Client: What is the target, and where does the binder sit?

Consultant: It is a TrkA C-terminal domain-containing protein from Duncaniella. The site is mostly strands and adjoining loops, offering nonpolar side chains and exposed backbone. All structures and binding effects discussed here are computed predictions rather than measurements.

Client: The target sequence is: LNKNLLASSRIFQMLLDSDTSTSKCLALADAEVAEIVAREGSKITRGPVKDLKLSRDMTIAGLIRDGKGYLVSGNTVIEPGDSVVVFTLNGVIHKVEKLFK

The starting design, a 90-residue helical minibinder, is: MSEFEKIKAKMEKKAKKFIKEAIKALKNIRNMSEKEREKLRKRMDKIRKEGERLLEEYNKLKPPGAKPSKAAKDMLIALFLISVVLKNLN

Folding the sequences together gives this model.
């Protein structure tokens, strides 16, 4: 969760400057929300989120495991098969997706 | 409608509302007095707790093998945005 504030501050600033709906606000900042399935052996599954040294332009909001939704903290370990809800900025979603493959 | 379908529909409706409330809060937070910020903090805490309760109930009632749910995704988004508001109030 300690990285969520840093990555969230850019998302937060974009949302503060917008008069529009959630989807339009996200689009204006090159922000994307995606659900990405973690593959066996992928970098995202290597250990607790806090230890993965993830980009400041991404944040993990939560995950879906067996159809159930769970909040994510720095202590969470993402497992193969998880569908992970990710926020990204600056158009980096394609780079972020590689962490899950 | 089954009990699971009722909670799923309620969670989807509440998630959309909570997303809108969090976005509105973020748009206004720069111009809030300390008194207004405290009122907002109380509201955000309330809807965070409600969202977490709905997600927990949804998880408890979800049938084995049911398909991934948009409602769960939307509530995770809502709870994340609420957490952003709360962090910016401290």
């Amino acid at each position: 969760l300690n990285k969520n504030l840093l990555a969230s501050s850019r998302i937060f600033q974009m949302l503060l400057d917008s008069d529009t709906s959630t989807s339009k606000c996200l689009a204006l900042a090159d922000a994307e929300v995606a659900e990405i399935v973690a593959r066996e052996g992928s970098k995202i599954t290597r250990g607790p989120v806090k230890d993965l040294k993830l980009s400041r332009d991404m944040t993990i909001a939560g995950l879906i495991r067996d159809g159930k939704g769970y909040l994510v903290s720095g202590n969470t370990v993402i497992e193969p098969g998880d569908s992970v809800v990710v926020f990204t900025l600056n158009g980096v979603i394609h780079k972020v997706e590689k962490l899950f493959k | 409608m089954s009990e699971f379908e009722k909670i799923k529909a309620k969670m989807e409706k509440k998630a959309k509302k909570f997303i809108k409330e969090a976005i509105k809060a973020l748009k206004n937070i720069r111009n809030m007095s300390e008194k207004e910020r405290e009122k907002l903090r109380k509201r955000m805490d309330k809807i965070r707790k409600e969202g977490e309760r709905l997600l927990e109930e949804y998880n408890k009632l979800k049938p084995p093998g049911a398909k991934p749910s948009k409602a769960a995704k939307d509530m995770l988004i809502a709870l994340f945005l609420i957490s952003v508001v709360l962090k910016n109030l401290n």

Each variant is compared with its parent, the best design so far. The first swap is L55Y, in binder helix 2, where leucine rests against target G69. What happens?

Consultant: The variant is far less likely to bind, by the model, and has no reliable placement on the target. Glycine has no side chain, so L55 probably fits close against the target backbone, leaving little room for a ring.

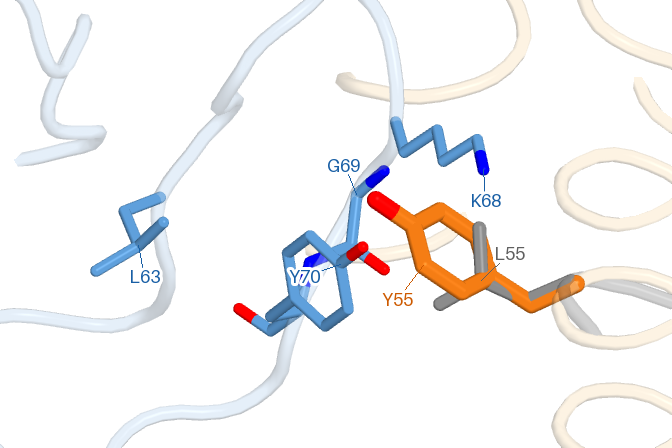
L55Y overlaid on the parent's pose, with the old side chain gray, the new one orange, and target L63, K68, G69 and Y70 blue. In every panel, a dashed line is a polar contact in that particular model; the discussion ignores those that don't recur across predictions.

Client: What about L55R, replacing the same leucine over target G69?

Consultant: That is a large predicted loss, again without a dependable pose. Arginine is flexible, but its length and charge may both be awkward in a close nonpolar contact. L55 stays.

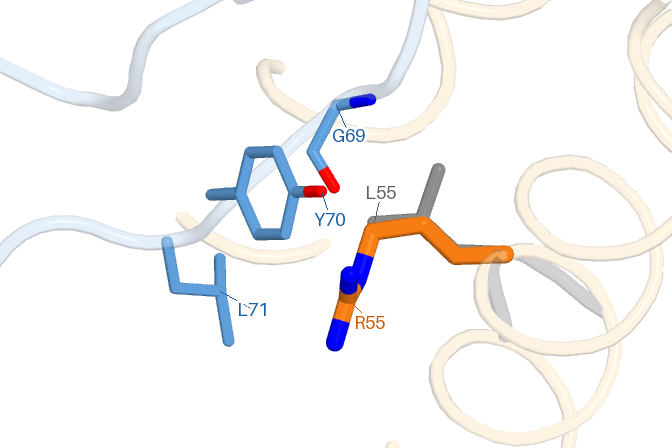
L55R overlaid on the parent's pose, beside target G69, Y70 and L71.

Client: In binder helix 3, F80 lies against target T59, A61 and F87. How does F80H fare?

Consultant: It is predicted to boost binding, and this variant becomes the parent. The binder shifts, while histidine touches the same residues. Its smaller, more polar ring may suit a patch that includes a threonine, though the contacts alone don't explain the gain.

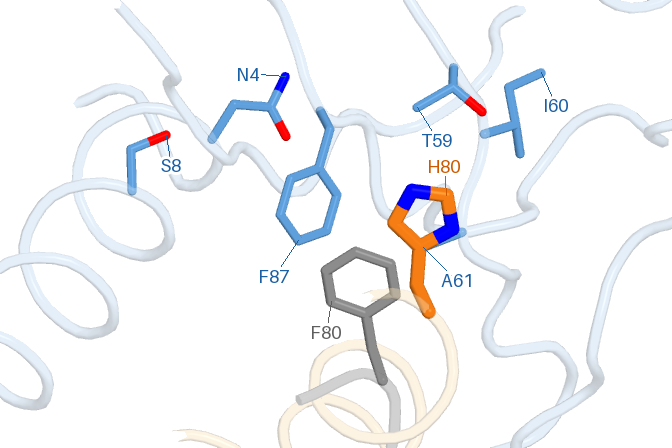
F80H among target residues including T59, A61 and F87.

Client: Binder K62, in a loop, hydrogen-bonds to the backbone of target D66 and touches G67 and K68. What does K62A do?

Consultant: Predicted binding is about the same, so the parent stays. Alanine keeps only target K68, and binder H80 loses target T59 as the pose moves. However, binder A66 gains a backbone-to-backbone hydrogen bond with target G67, and binder P68 meets target I64 and S83. These changes may offset one another.

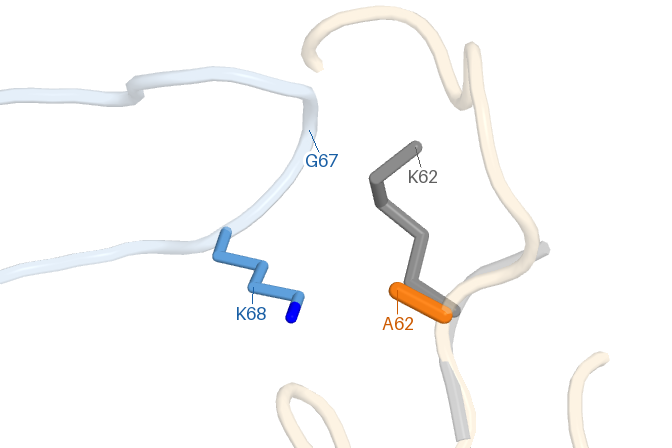
K62A near target G67 and K68, with the parent overlaid on the new pose.

Client: And L79V, where the helix 3 leucine leans on target L71?

Consultant: The variant is about as likely to bind, by the model, and is not kept. Valine still reaches target L71 in an adjusted pose, suggesting that a shorter nonpolar side chain is enough.

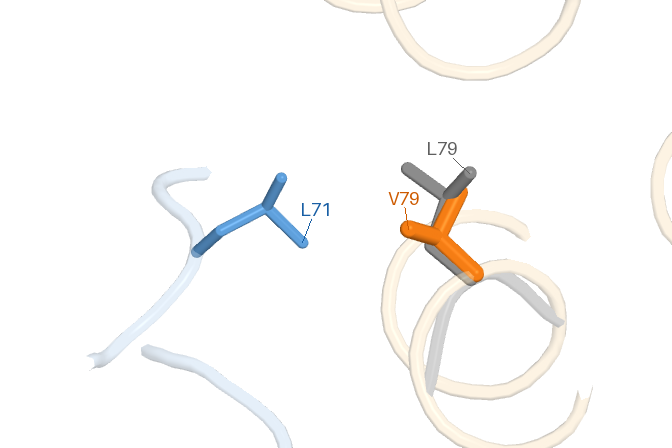
L79V beside target L71, with the parent overlaid on the new pose.

Client: Binder N59, in helix 2, touches target K68 and hydrogen-bonds to the backbone of target G69. What follows from N59L?

Consultant: The swap is predicted to destabilize the complex severely, and no trustworthy pose emerges. Leucine is similar in size to asparagine, but its side chain cannot hydrogen-bond. It probably leaves a target backbone group without a partner.

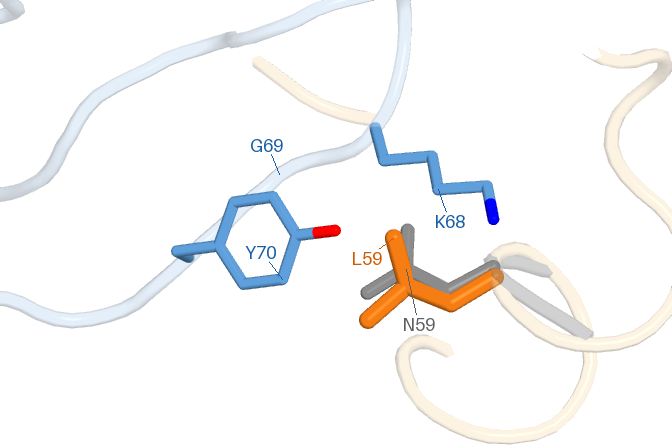
N59L overlaid on the parent's pose, near target K68, G69 and Y70.

Client: L76A changes a helix 3 leucine that sits among target G62, L63, G69, Y70 and L71. What is the prediction?

Consultant: A large predicted loss, with the binder's position left uncertain. Alanine is likely too short to fill the space among those residues, giving up the nonpolar surface that leucine buries.

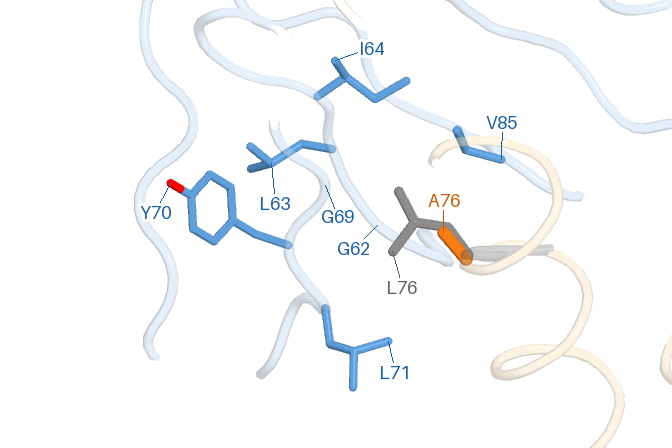
L76A overlaid on the parent's pose, with target residues including G62, L63, Y70 and L71.

Client: The binder's K24, in helix 1, has no consistent contact with the target. Does K24T matter?

Consultant: Predicted binding is essentially unchanged, and the parent stays. The pose moves, but threonine finds no regular partner either, presumably because this position lies outside the interface.

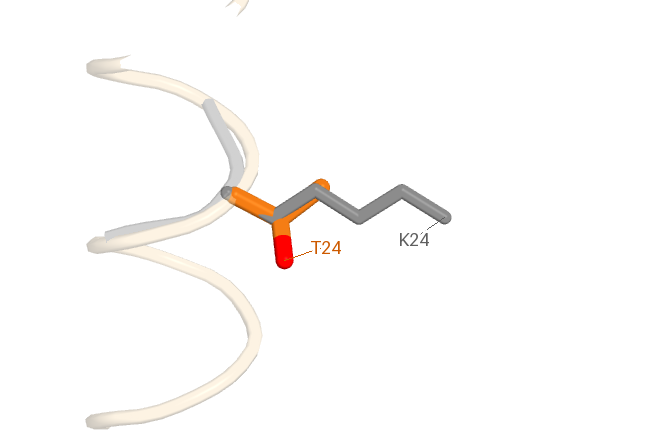
K24T with the parent overlaid on the new pose and no target residue near enough to draw.

Client: Binder I77, in helix 3, nestles against target I11, V33 and F87. How about I77M?

Consultant: It is predicted to diminish binding sharply. The binder shifts, and methionine retains only target F87. Both side chains are nonpolar, so isoleucine's compact, branched shape seems to matter along with its hydrophobicity.

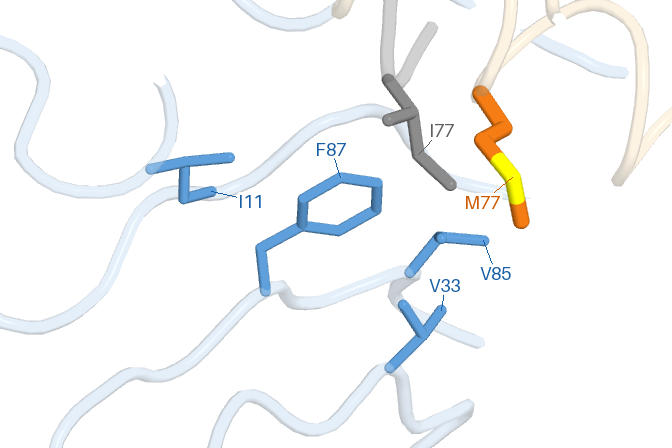
I77M with target I11, V33, V85 and F87.

Client: In the parent, K16 of helix 1 touches target M14. What comes of K16R?

Consultant: There is no clear predicted gain or loss, so lysine stays. Arginine preserves the charge but has no lasting target contact in the shifted pose. The contact with target M14 probably contributes little.

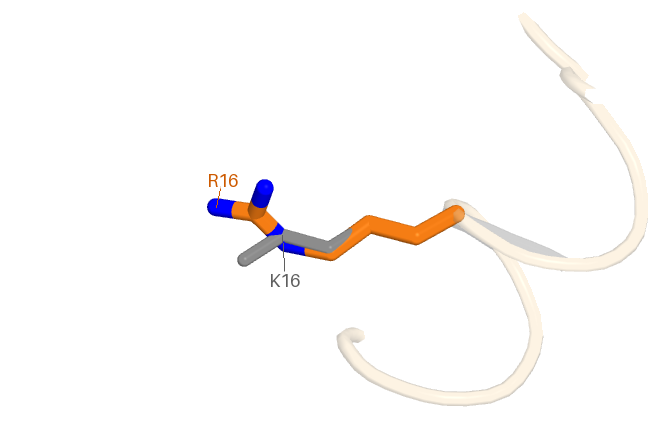
K16R with the parent overlaid on the new pose and no target residue within drawing range.

Client: Binder L81, in helix 3, rests on target F87. What does L81A do?

Consultant: This variant is less likely to bind, by the model. The pose changes, alanine meets target F12 instead, and binder I77 loses target V33. Leucine's bulk may help hold the helix where I77 fits well.

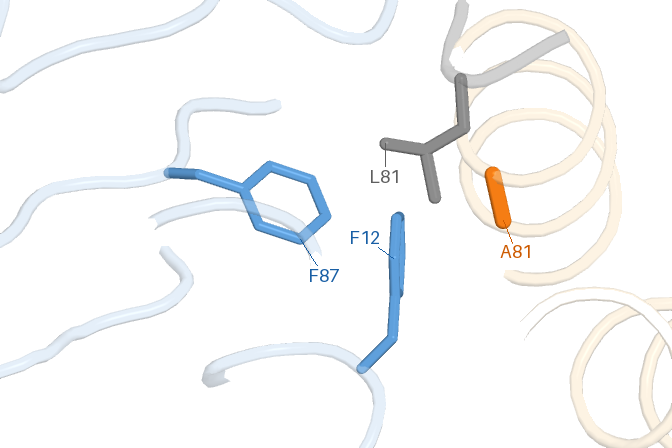
L81A beside target F12 and F87.

Client: K62L returns to the loop lysine that bonds to target D66's backbone and touches G67 and K68. How does leucine compare?

Consultant: Predicted binding stays level, and the swap is not carried forward. Leucine keeps target G67 and K68 but loses the hydrogen bond. As the binder moves, its Y58 loses a hydrogen bond to target G67's backbone, its H80 leaves target T59, and its L81 gains target F12. As with alanine, the lysine's bond appears dispensable.

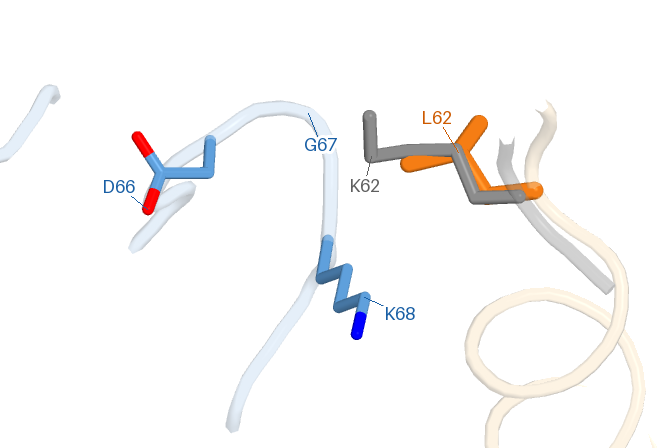
K62L with target D66, G67 and K68.

Client: Binder A72, in helix 3, only grazes target G69. What happens with A72P?

Consultant: It is predicted to stabilize the complex, so the new parent carries both F80H and A72P. Proline lightly brushes target G67 and G69, the pose shifts, and binder Y58 loses its hydrogen bond to target G67. Those contacts don't explain the gain. Proline restricts the backbone and is often tolerated near the start of a helix, so it might steady this segment.

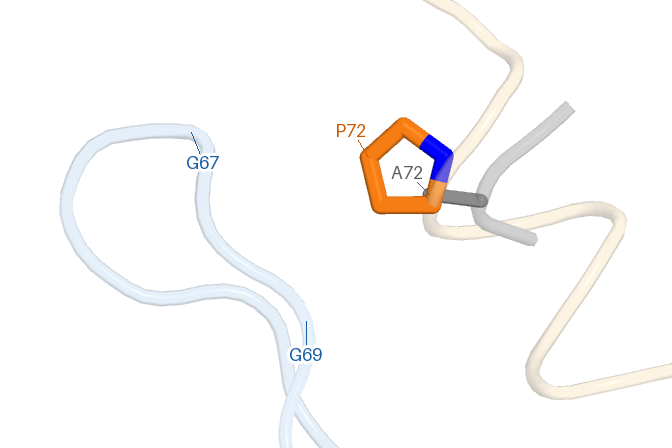
A72P near target G67 and G69.

Client: On that parent, binder L55 still lies against target G69. What about L55F?

Consultant: The swap is predicted to diminish binding greatly. Phenylalanine touches target G69 and also Y70, but the binder is displaced. Taken with tyrosine and arginine, this suggests that larger side chains spoil the close fit, even when they reach more of the target.

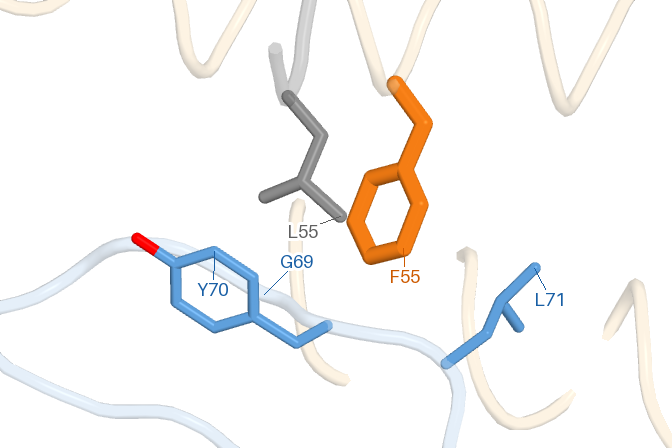
L55F with target G69, Y70 and L71.

Client: Binder I23, in helix 1, has no persistent target contact in this parent. How does I23V do?

Consultant: By the model, it is about equally likely to bind, so the parent stands. Valine skims target I11, and binder V84 picks up target L15 in the altered pose. Neither contact seems to add much.

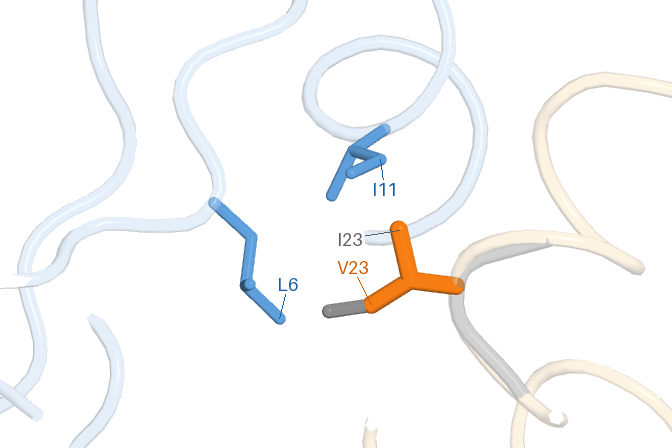
I23V near target L6 and I11, with the parent overlaid on the new pose.

Client: And I77N, where the binder's isoleucine now sits against target V33 and F87?

Consultant: That brings a large predicted loss. Asparagine makes only glancing contact with target V33, V85 and F87, and binder L76 loses target L63 as the pose shifts. A polar amide probably suits this greasy patch poorly, and like methionine it lacks isoleucine's shape.

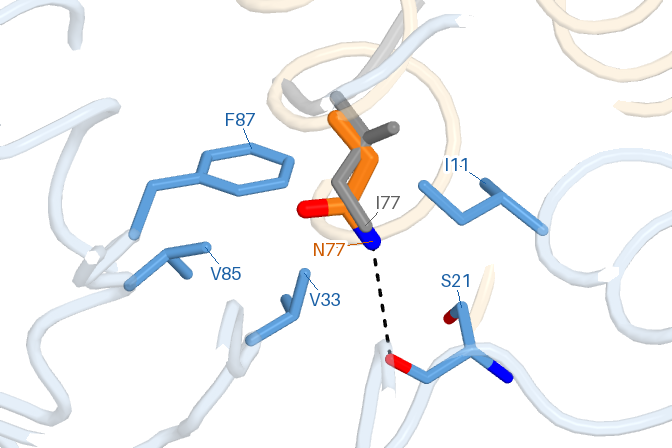
I77N among target residues including V33, V85 and F87.

Client: Which design is best overall?

Consultant: The one carrying F80H and A72P, which is far more likely to bind than the starting design, by the model, and has a confidently predicted interface. Its sequence is: MSEFEKIKAKMEKKAKKFIKEAIKALKNIRNMSEKEREKLRKRMDKIRKEGERLLEEYNKLKPPGAKPSKAPKDMLIALHLISVVLKNLN

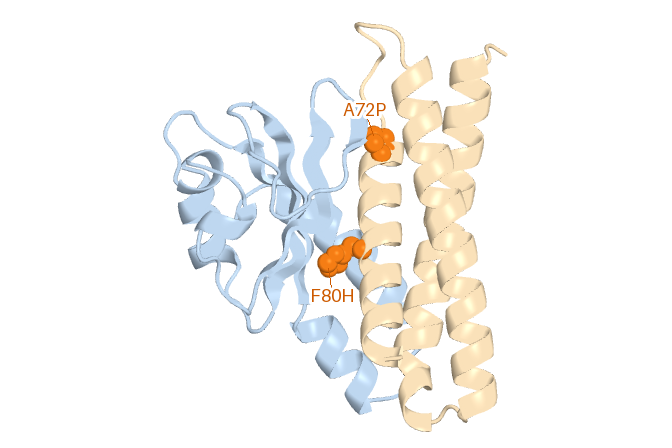
The whole final complex, with the target pale blue, the binder pale orange, and the F80H and A72P side chains as orange spheres.

Client: So what does this target want from a binder?

Consultant: The predictions favor a close fit from binder helices 2 and 3. On helix 2, they favor leucine at 55 against target G69, and asparagine at 59 to hydrogen-bond with that glycine's backbone. On helix 3, they favor leucine at 76 against target G62, L63, Y70 and L71, isoleucine at 77 against target V33 and F87, and leucine at 81, also on target F87. Histidine is preferred to phenylalanine at binder position 80, and proline to alanine at 72, though the reasons are less clear.

Binder positions 16, 23, 24, 62 and 79 tolerate the swaps tried, with no predicted benefit. The changes to avoid, by the model, are enlarging L55, removing the side-chain hydrogen bond of N59, trimming L76 or L81 to alanine, and making I77 polar or unbranched.